Interviewer: What surface does this minibinder cover on its target, a bacterial four-helix bundle protein?

The target sequence is: MYHSFEDLDVWKKACRLATDTYTALKECRDYGLKDQMTRAAVSVASNIAEGAERDSKAEFARFMHIAKGSAAELRTQLYIATRLGVIPAPRAQELVEETKHIAAMLQNLTAKVHVKPKT

The 73-residue starting binder is: SKDEIIDEILDEAKDILNDGQAMFLRHLLKAPVKGSPAGKMAKGFFNYLLEQAEGKPEVKKHLKKGKEIKKKL

A model of the two together, with the target as the first chain:
């Protein structure tokens, strides 16, 4: 039985976020912004998958933090896309909420792994 | 070529994938493949979609074809 990242709800949500981001940008003609946003969305999922494939709790946590950074990057880009009128505001807001949900799930996962840097 | 292989996989999967899913899968398949998480993600993502399809009658008729495509990933 598998099942590294495929069993993680946060990875499933990140994949849905990525496909929804591609869909939301389907008619976007600002190709530079579109490329940046789709790359950020894919990076959320790929960093979760990368961390889950590591054999170390510390590396797992590190990649979850990187994925959280990618979610924040996409969230910022969604605010920008809304201001530019590239994505309808209701759709962008749904995606923004998904980035927040994913970030919270990633934070909880790192807390459960108990890896905390010393001060 | 790699692009031709990707086009063939996506064409075979066209009845299973919506546009966003196809674009996401294409992105994963175009990434450098050598030991890369993107290749594992492409297979995992497709497997996830097949698991969802088992609960949706409108996609269920494509499950055998989907399992054959998964073996190519």
């Amino acid at each position: 039985m598998y099942h590294s990242f495929e069993d993680l709800d946060v990875w499933k949500k990140a994949c849905r976020l990525a496909t929804d981001t591609y869909t939301a940008l389907k008619e976007c003609r600002d190709y530079g912004l579109k490329d940046q946003m789709t790359r950020a969305a894919v990076s959320v999922a790929s960093n979760i998958a990368e961390g889950a494939e590591r054999d170390s709790k510390a590396e797992f946590a590190r990649f979850m933090h990187i994925a959280k950074g990618s979610a924040a990057e996409l969230r910022t880009q969604l605010y920008i896309a809304t201001r530019l009128g590239v994505i309808p505001a209701p759709r962008a807001q749904e995606l923004v909420e998904e980035t927040k949900h994913i970030a919270a799930m990633l934070q909880n996962l790192t807390a459960k792994v108990h890896v905390k840097p010393k001060t | 070529s790699k692009d031709e292989i990707i086009d063939e996989i996506l064409d075979e999967a066209k009845d299973i994938l919506n546009d966003g899913q196809a674009m996401f899968l294409r992105h994963l398949l175009k990434a450098p493949v050598k030991g890369s998480p993107a290749g594992k993600m492409a297979k995992g993502f497709f497997n996830y979609l097949l698991e969802q399809a088992e609960g949706k009658p409108e996609v269920k008729k494509h499950l055998k074809k989907g399992k054959e495509i998964k073996k190519k990933l």

Designer: It covers a helical face where target residues F5, C15, A18, T19, Y22, V42, A45 and A49 form a largely nonpolar patch, alongside charged K12, R16, K26 and E53. The binder meets it with helices 2 and 3. All structures and binding changes here are computed, from a model's assessment of each variant's interface, and none is measured. Each variant is made from and compared with the best design so far, the parent.

Interviewer: Binder F45, in helix 3, rests against target C15 and T19. What does F45M do?

Designer: Predicted affinity is much lower, and the model cannot place the binder with confidence. Methionine is hydrophobic too, so this patch probably needs the broad, rigid ring.

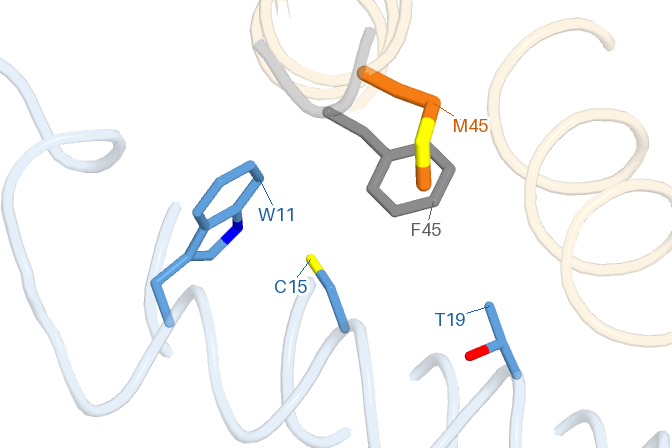
F45M near target W11, C15 and T19, with the old side chain gray, the new one orange and target residues blue. These views use one predicted model apiece and draw its polar contacts as dashes; a bond that most other predictions lack is treated as absent in the text.

Interviewer: M23, in binder helix 2, lies against target Y22. What about M23E?

Designer: Predicted affinity is essentially unchanged, so the parent stays. Glutamate still lies against target Y22, suggesting that its methylene groups can stand in for those of methionine.

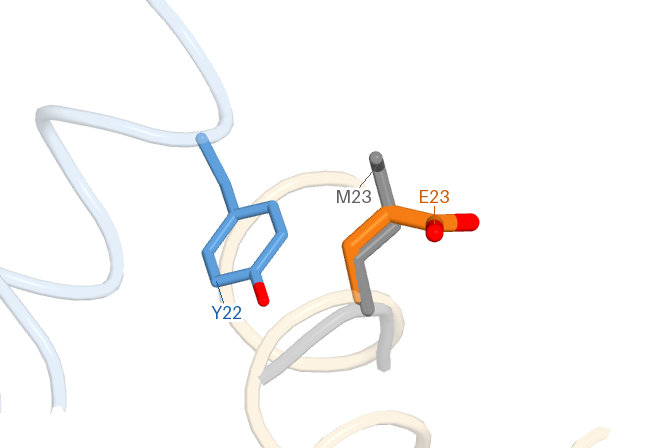
M23E beside target Y22.

Interviewer: G44, in binder helix 3, only grazes target E6 and W11. How does G44Y fare?

Designer: The predicted effect is negative. No reliable binding arrangement emerges, perhaps because a large ring has too little room where glycine approaches the target.

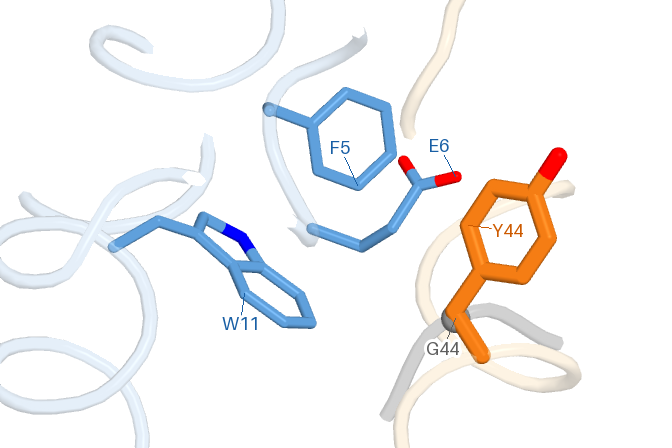
G44Y with target F5, E6 and W11.

Interviewer: Binder D19 forms a salt bridge with target K26, binder H27 hydrogen-bonds to target Y22 and touches V42, and binder F45 covers target C15 and T19. What if D19T, H27M and F45T come together?

Designer: Predicted affinity is far lower, with the docking uncertain. Losing the F45 ring could be enough, given F45M, but these substitutions cannot be separated here.

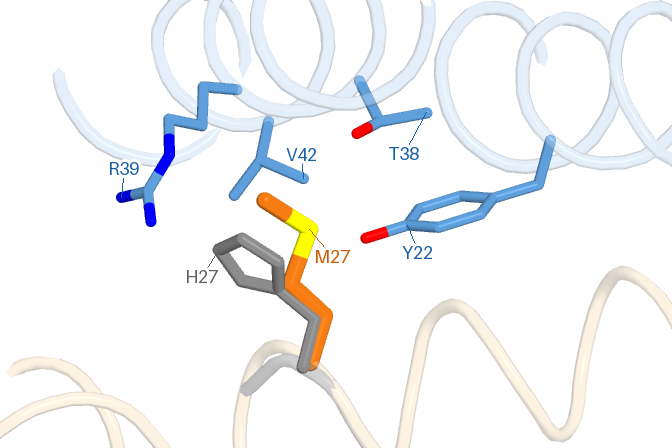
H27M, overlaid on the parent's pose, near target Y22 and V42.

Interviewer: K43, in binder helix 3, brushes target E6. What follows from reversing its charge with K43E?

Designer: Predicted affinity is higher, and this variant becomes the parent. E43 itself still hardly touches target E6. Elsewhere, binder N47 gains a hydrogen bond to that glutamate, the binder's G20 backbone gains one to target T23, and binder D19 settles against target K26. The benefit may come from a small shift in seating, since the contact at position 43 does not explain it.

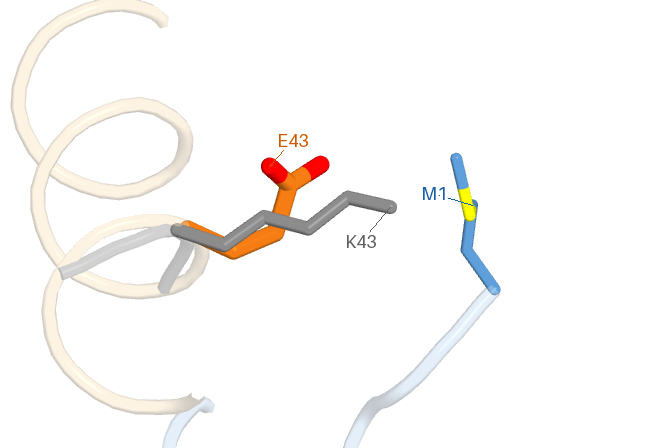
K43E with target M1.

Interviewer: So G20, in binder helix 2, now bonds to target T23 through its backbone. What does G20S give?

Designer: A strongly negative predicted effect. The binder has no dependable placement, which suggests that the helices approach too closely here for even a small side chain.

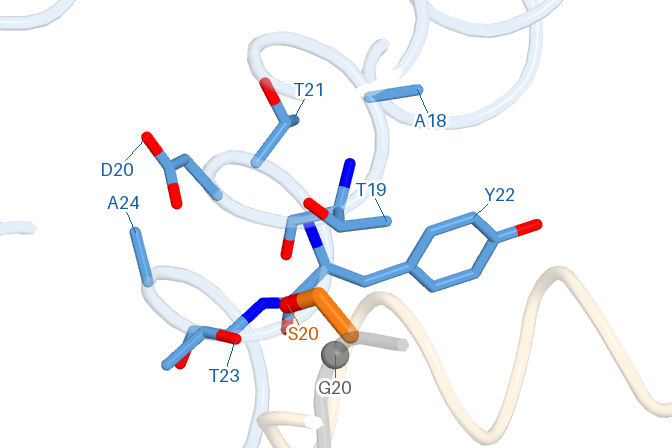
G20S, overlaid on the parent's pose, near target T19, Y22 and T23.

Interviewer: Binder M23 touches target Y22, binder K40 meets target F5 and pairs with E53, and binder G44 skims target F5, E6 and W11. How about M23V, K40P and G44A?

Designer: Together they leave predicted affinity much lower and the complex poorly defined. Proline may disrupt helix 3 while removing a salt bridge, though either other substitution could contribute.

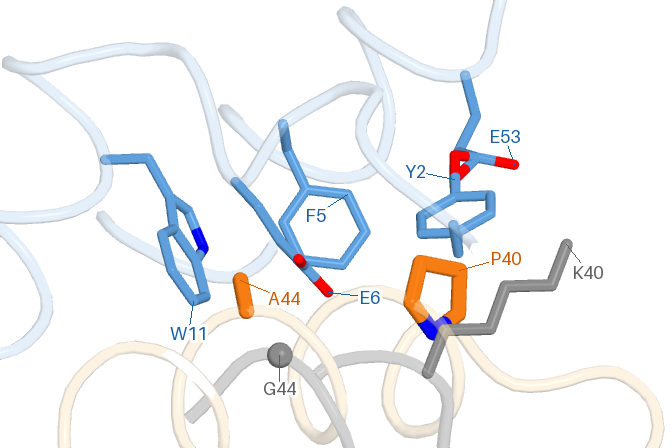
K40P and G44A, overlaid on the parent's pose, near target F5, E6, W11 and E53.

Interviewer: Binder F24 nestles among target C15, A18, T19, Y22 and V42. The binder's H27 also touches target V42, and its F45 shares target C15 and T19. What happens with F24Y, H27Q and F45Q?

Designer: The predicted effect is heavily negative, and no trustworthy pose remains. Putting a hydroxyl and an amide where the phenylalanines sit probably buries polar groups without partners, but no single substitution can be blamed.

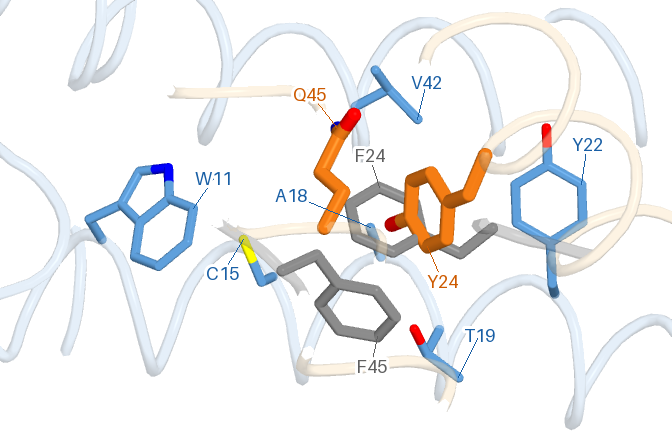
F24Y and F45Q with target C15, A18, T19, Y22 and V42.

Interviewer: Back at binder G20 and its backbone bond to target T23, what does G20L do?

Designer: Predicted affinity is far lower. The model finds no convincing fit, as with serine. Since one is nonpolar and the other polar, lack of space is the likelier cause.

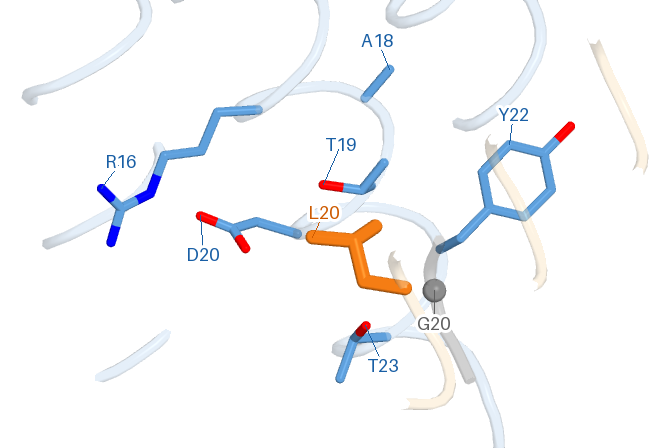
G20L, overlaid on the parent's pose, near target T19, Y22 and T23.

Interviewer: Binder D19 touches and pairs with target K26, while binder K40 meets target F5 and E53. What about D19S with K40M?

Designer: This pair has a large negative predicted effect and leaves the binder's position unclear. Each substitution removes a charge used in a salt bridge, so either could matter.

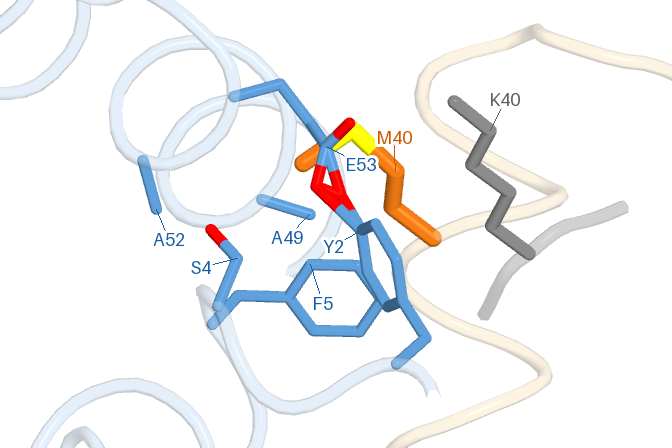
K40M, overlaid on the parent's pose, near target F5 and E53.

Interviewer: G20Q and F45S change the binder's glycine at target T23 and its ring over target C15 and T19. What is the result?

Designer: Much lower predicted affinity, without a reliable structure for the complex. Crowding at position 20 and lost packing at 45 would both fit the earlier single substitutions.

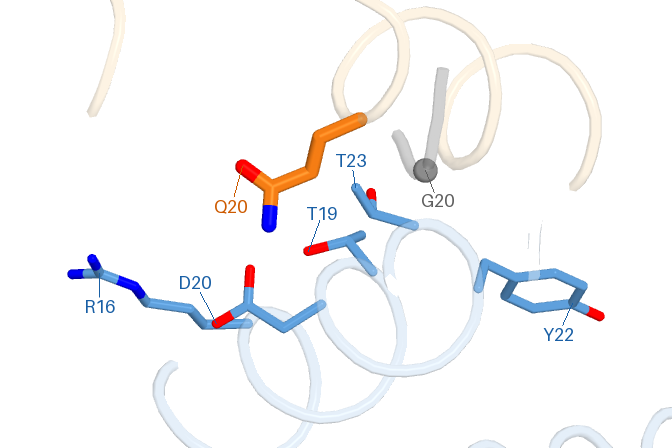
G20Q, overlaid on the parent's pose, near target T19, D20 and T23.

Interviewer: In this parent, H27 of helix 2 leans on target V42. How does H27I compare?

Designer: Predicted affinity is lower. Isoleucine keeps the contact with target V42, and binder P37 gains one with target A49, but binder F24 loses touch with target Y22. The branched side chain may disturb the packing of that neighbouring ring.

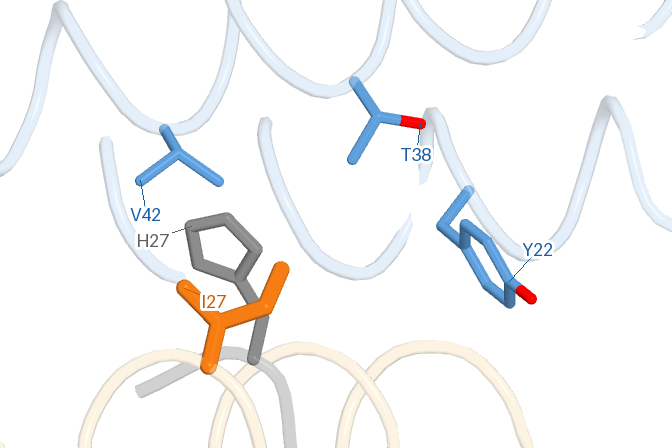
H27I with target Y22, T38 and V42.

Interviewer: And D19S alone, at the binder's salt bridge to target K26?

Designer: The predicted effect is sharply negative, with no secure docking. Serine is shorter and uncharged, so this parent plausibly relies on aspartate reaching the lysine. The earlier double substitution therefore tells us little about K40M.

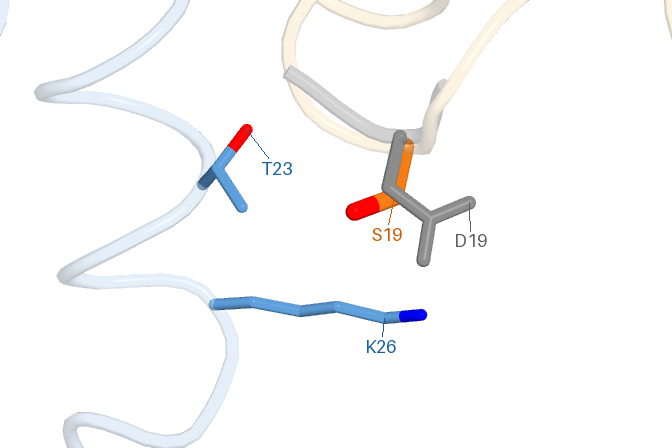
D19S beside target T23 and K26.

Interviewer: Q21, in binder helix 2, sits against target T19. What does Q21M bring?

Designer: Predicted affinity ends up much lower, and the binding geometry is uncertain. The side chains are similar in size, so the polar amide may matter, although the contacts do not show why.

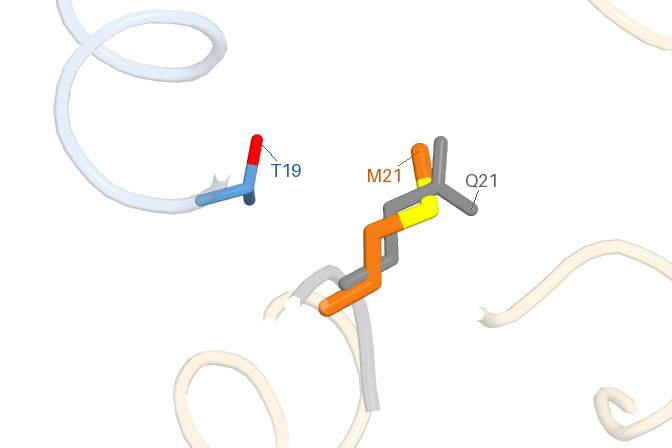
Q21M beside target T19.

Interviewer: M41, in binder helix 3, reaches target F5, W11, A45, S46 and A49. What about M41A?

Designer: Its predicted effect is strongly negative. The model no longer settles on a pose, probably because alanine is too short to fill the mostly hydrophobic hollow that methionine occupies.

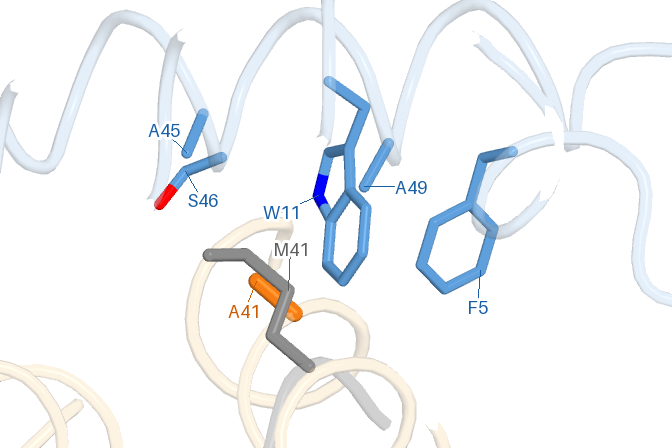
M41A among target F5, W11, A45, S46 and A49.

Interviewer: Binder M23 contacts target Y22, and Y48, in binder helix 3, lies along target K12. How do M23Q and Y48L fare together?

Designer: Predicted affinity is much higher, and both pass into the new parent. Each new side chain keeps its predecessor's partner. Binder P37 gains contacts with target A49 and E53, while binder D19 loses its salt bridge to target K26, so that bridge is apparently dispensable here. Leucine may fit the lysine's hydrocarbon stem better, and glutamine may suit a partly exposed site, but neither substitution is isolated.

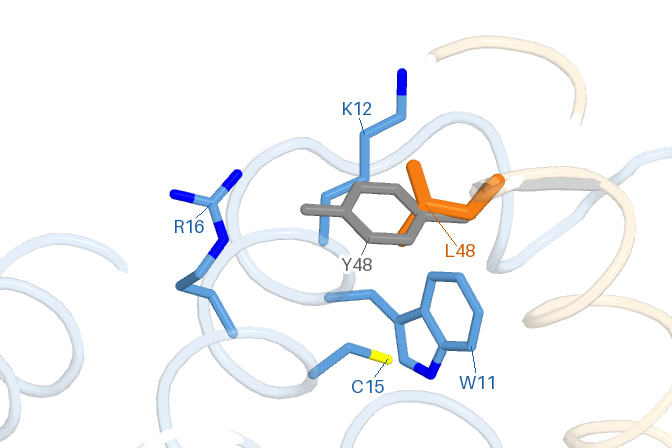
Y48L with target W11, K12, C15 and R16.

Interviewer: Binder M41 now meets target F5, A45, S46 and A49, and binder N47 hydrogen-bonds to target E6. What do M41A and N47Q do?

Designer: They make predicted affinity far lower and the placement unreliable. Emptying the methionine's hollow probably suffices, as before, leaving the effect of N47Q unknown.

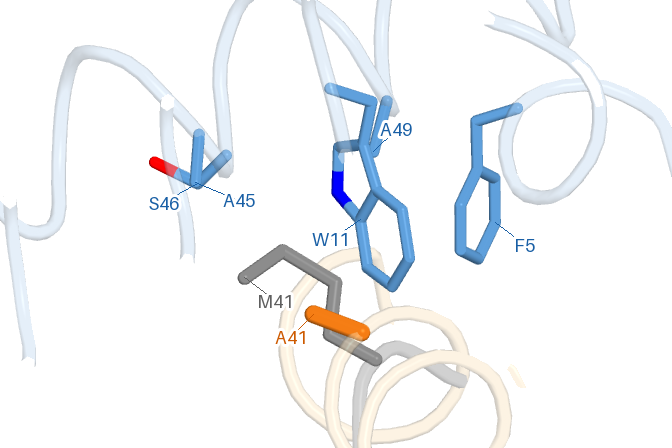
M41A, overlaid on the parent's pose, among target F5, W11, A45, S46 and A49.

Interviewer: Binder P32, Q52 and G66, in helices 2, 3 and 4 respectively, have no consistent contact with the target. What comes of P32K, Q52E and G66A?

Designer: The predicted effect is positive, making this variant the parent. Binder E52 forms a salt bridge with target R16, while binder P37 loses its contacts with target A49, E50 and E53. The new charge pair may help, and replacing proline and glycine may steady the helices, but the credit belongs to the set.

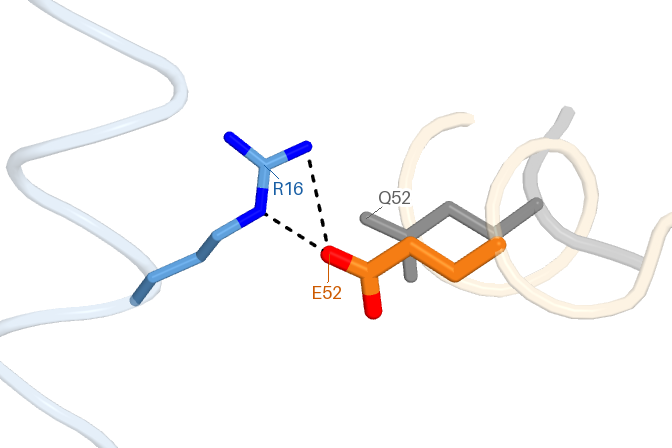
Q52E beside target R16.

Interviewer: Binder G20 bonds to target T23, binder M41 fills the hollow by target F5, W11 and A49, and binder L48 touches target K12. What about G20D, M41I and L48F?

Designer: Predicted affinity is much lower, no clear binding mode appears, and the parent stays. A side chain at position 20 is again a likely cause, though branching at 41 or a ring at 48 could add to it.

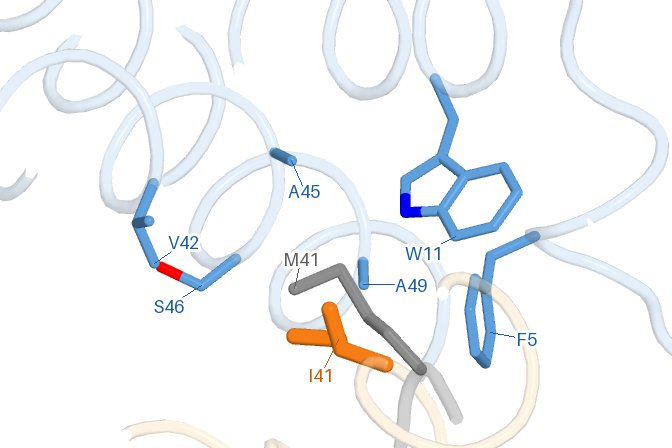
M41I among target F5, W11, V42, A45, S46 and A49.

Interviewer: Which design is best overall?

Designer: The one carrying M23Q, P32K, K43E, Y48L, Q52E and G66A. Its predicted affinity is far higher than the starting binder's, and its interface is modelled with confidence.

Its sequence is: SKDEIIDEILDEAKDILNDGQAQFLRHLLKAKVKGSPAGKMAEGFFNLLLEEAEGKPEVKKHLKKAKEIKKKL

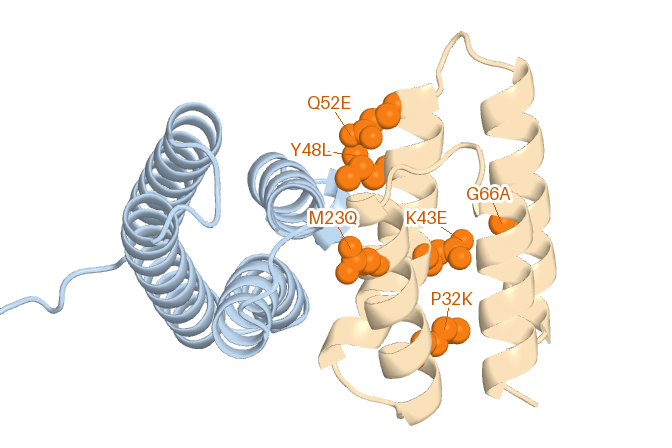
The final complex, with the target pale blue, the binder pale orange and side chains that differ from the start as orange spheres.

Interviewer: What does this target want from a binder?

Designer: The predictions favor a hydrophobic centre, with binder F24 and F45 over the patch around target C15 and T19, and the long side chain of binder M41 between target F5, W11 and A49. Single substitutions support F45 and M41, while the case for F24 rests mainly on its contacts. They also favor glycine at binder position 20, where the backbone approaches target T23.

Around that centre, they favor keeping binder D19, Q21 and H27, adding E43, and combining Q23 with L48. Position 23 accepts polar side chains of about methionine's length. The best design also has complementary edges: binder N47 bonds to target E6, and binder E51 and E52 pair with target K12 and R16 respectively.

The binder changes they disfavor are a side chain at 20, a bulky ring at 44, shortening M41 or D19, removing the F45 ring, and nonpolar replacements such as Q21M and H27I.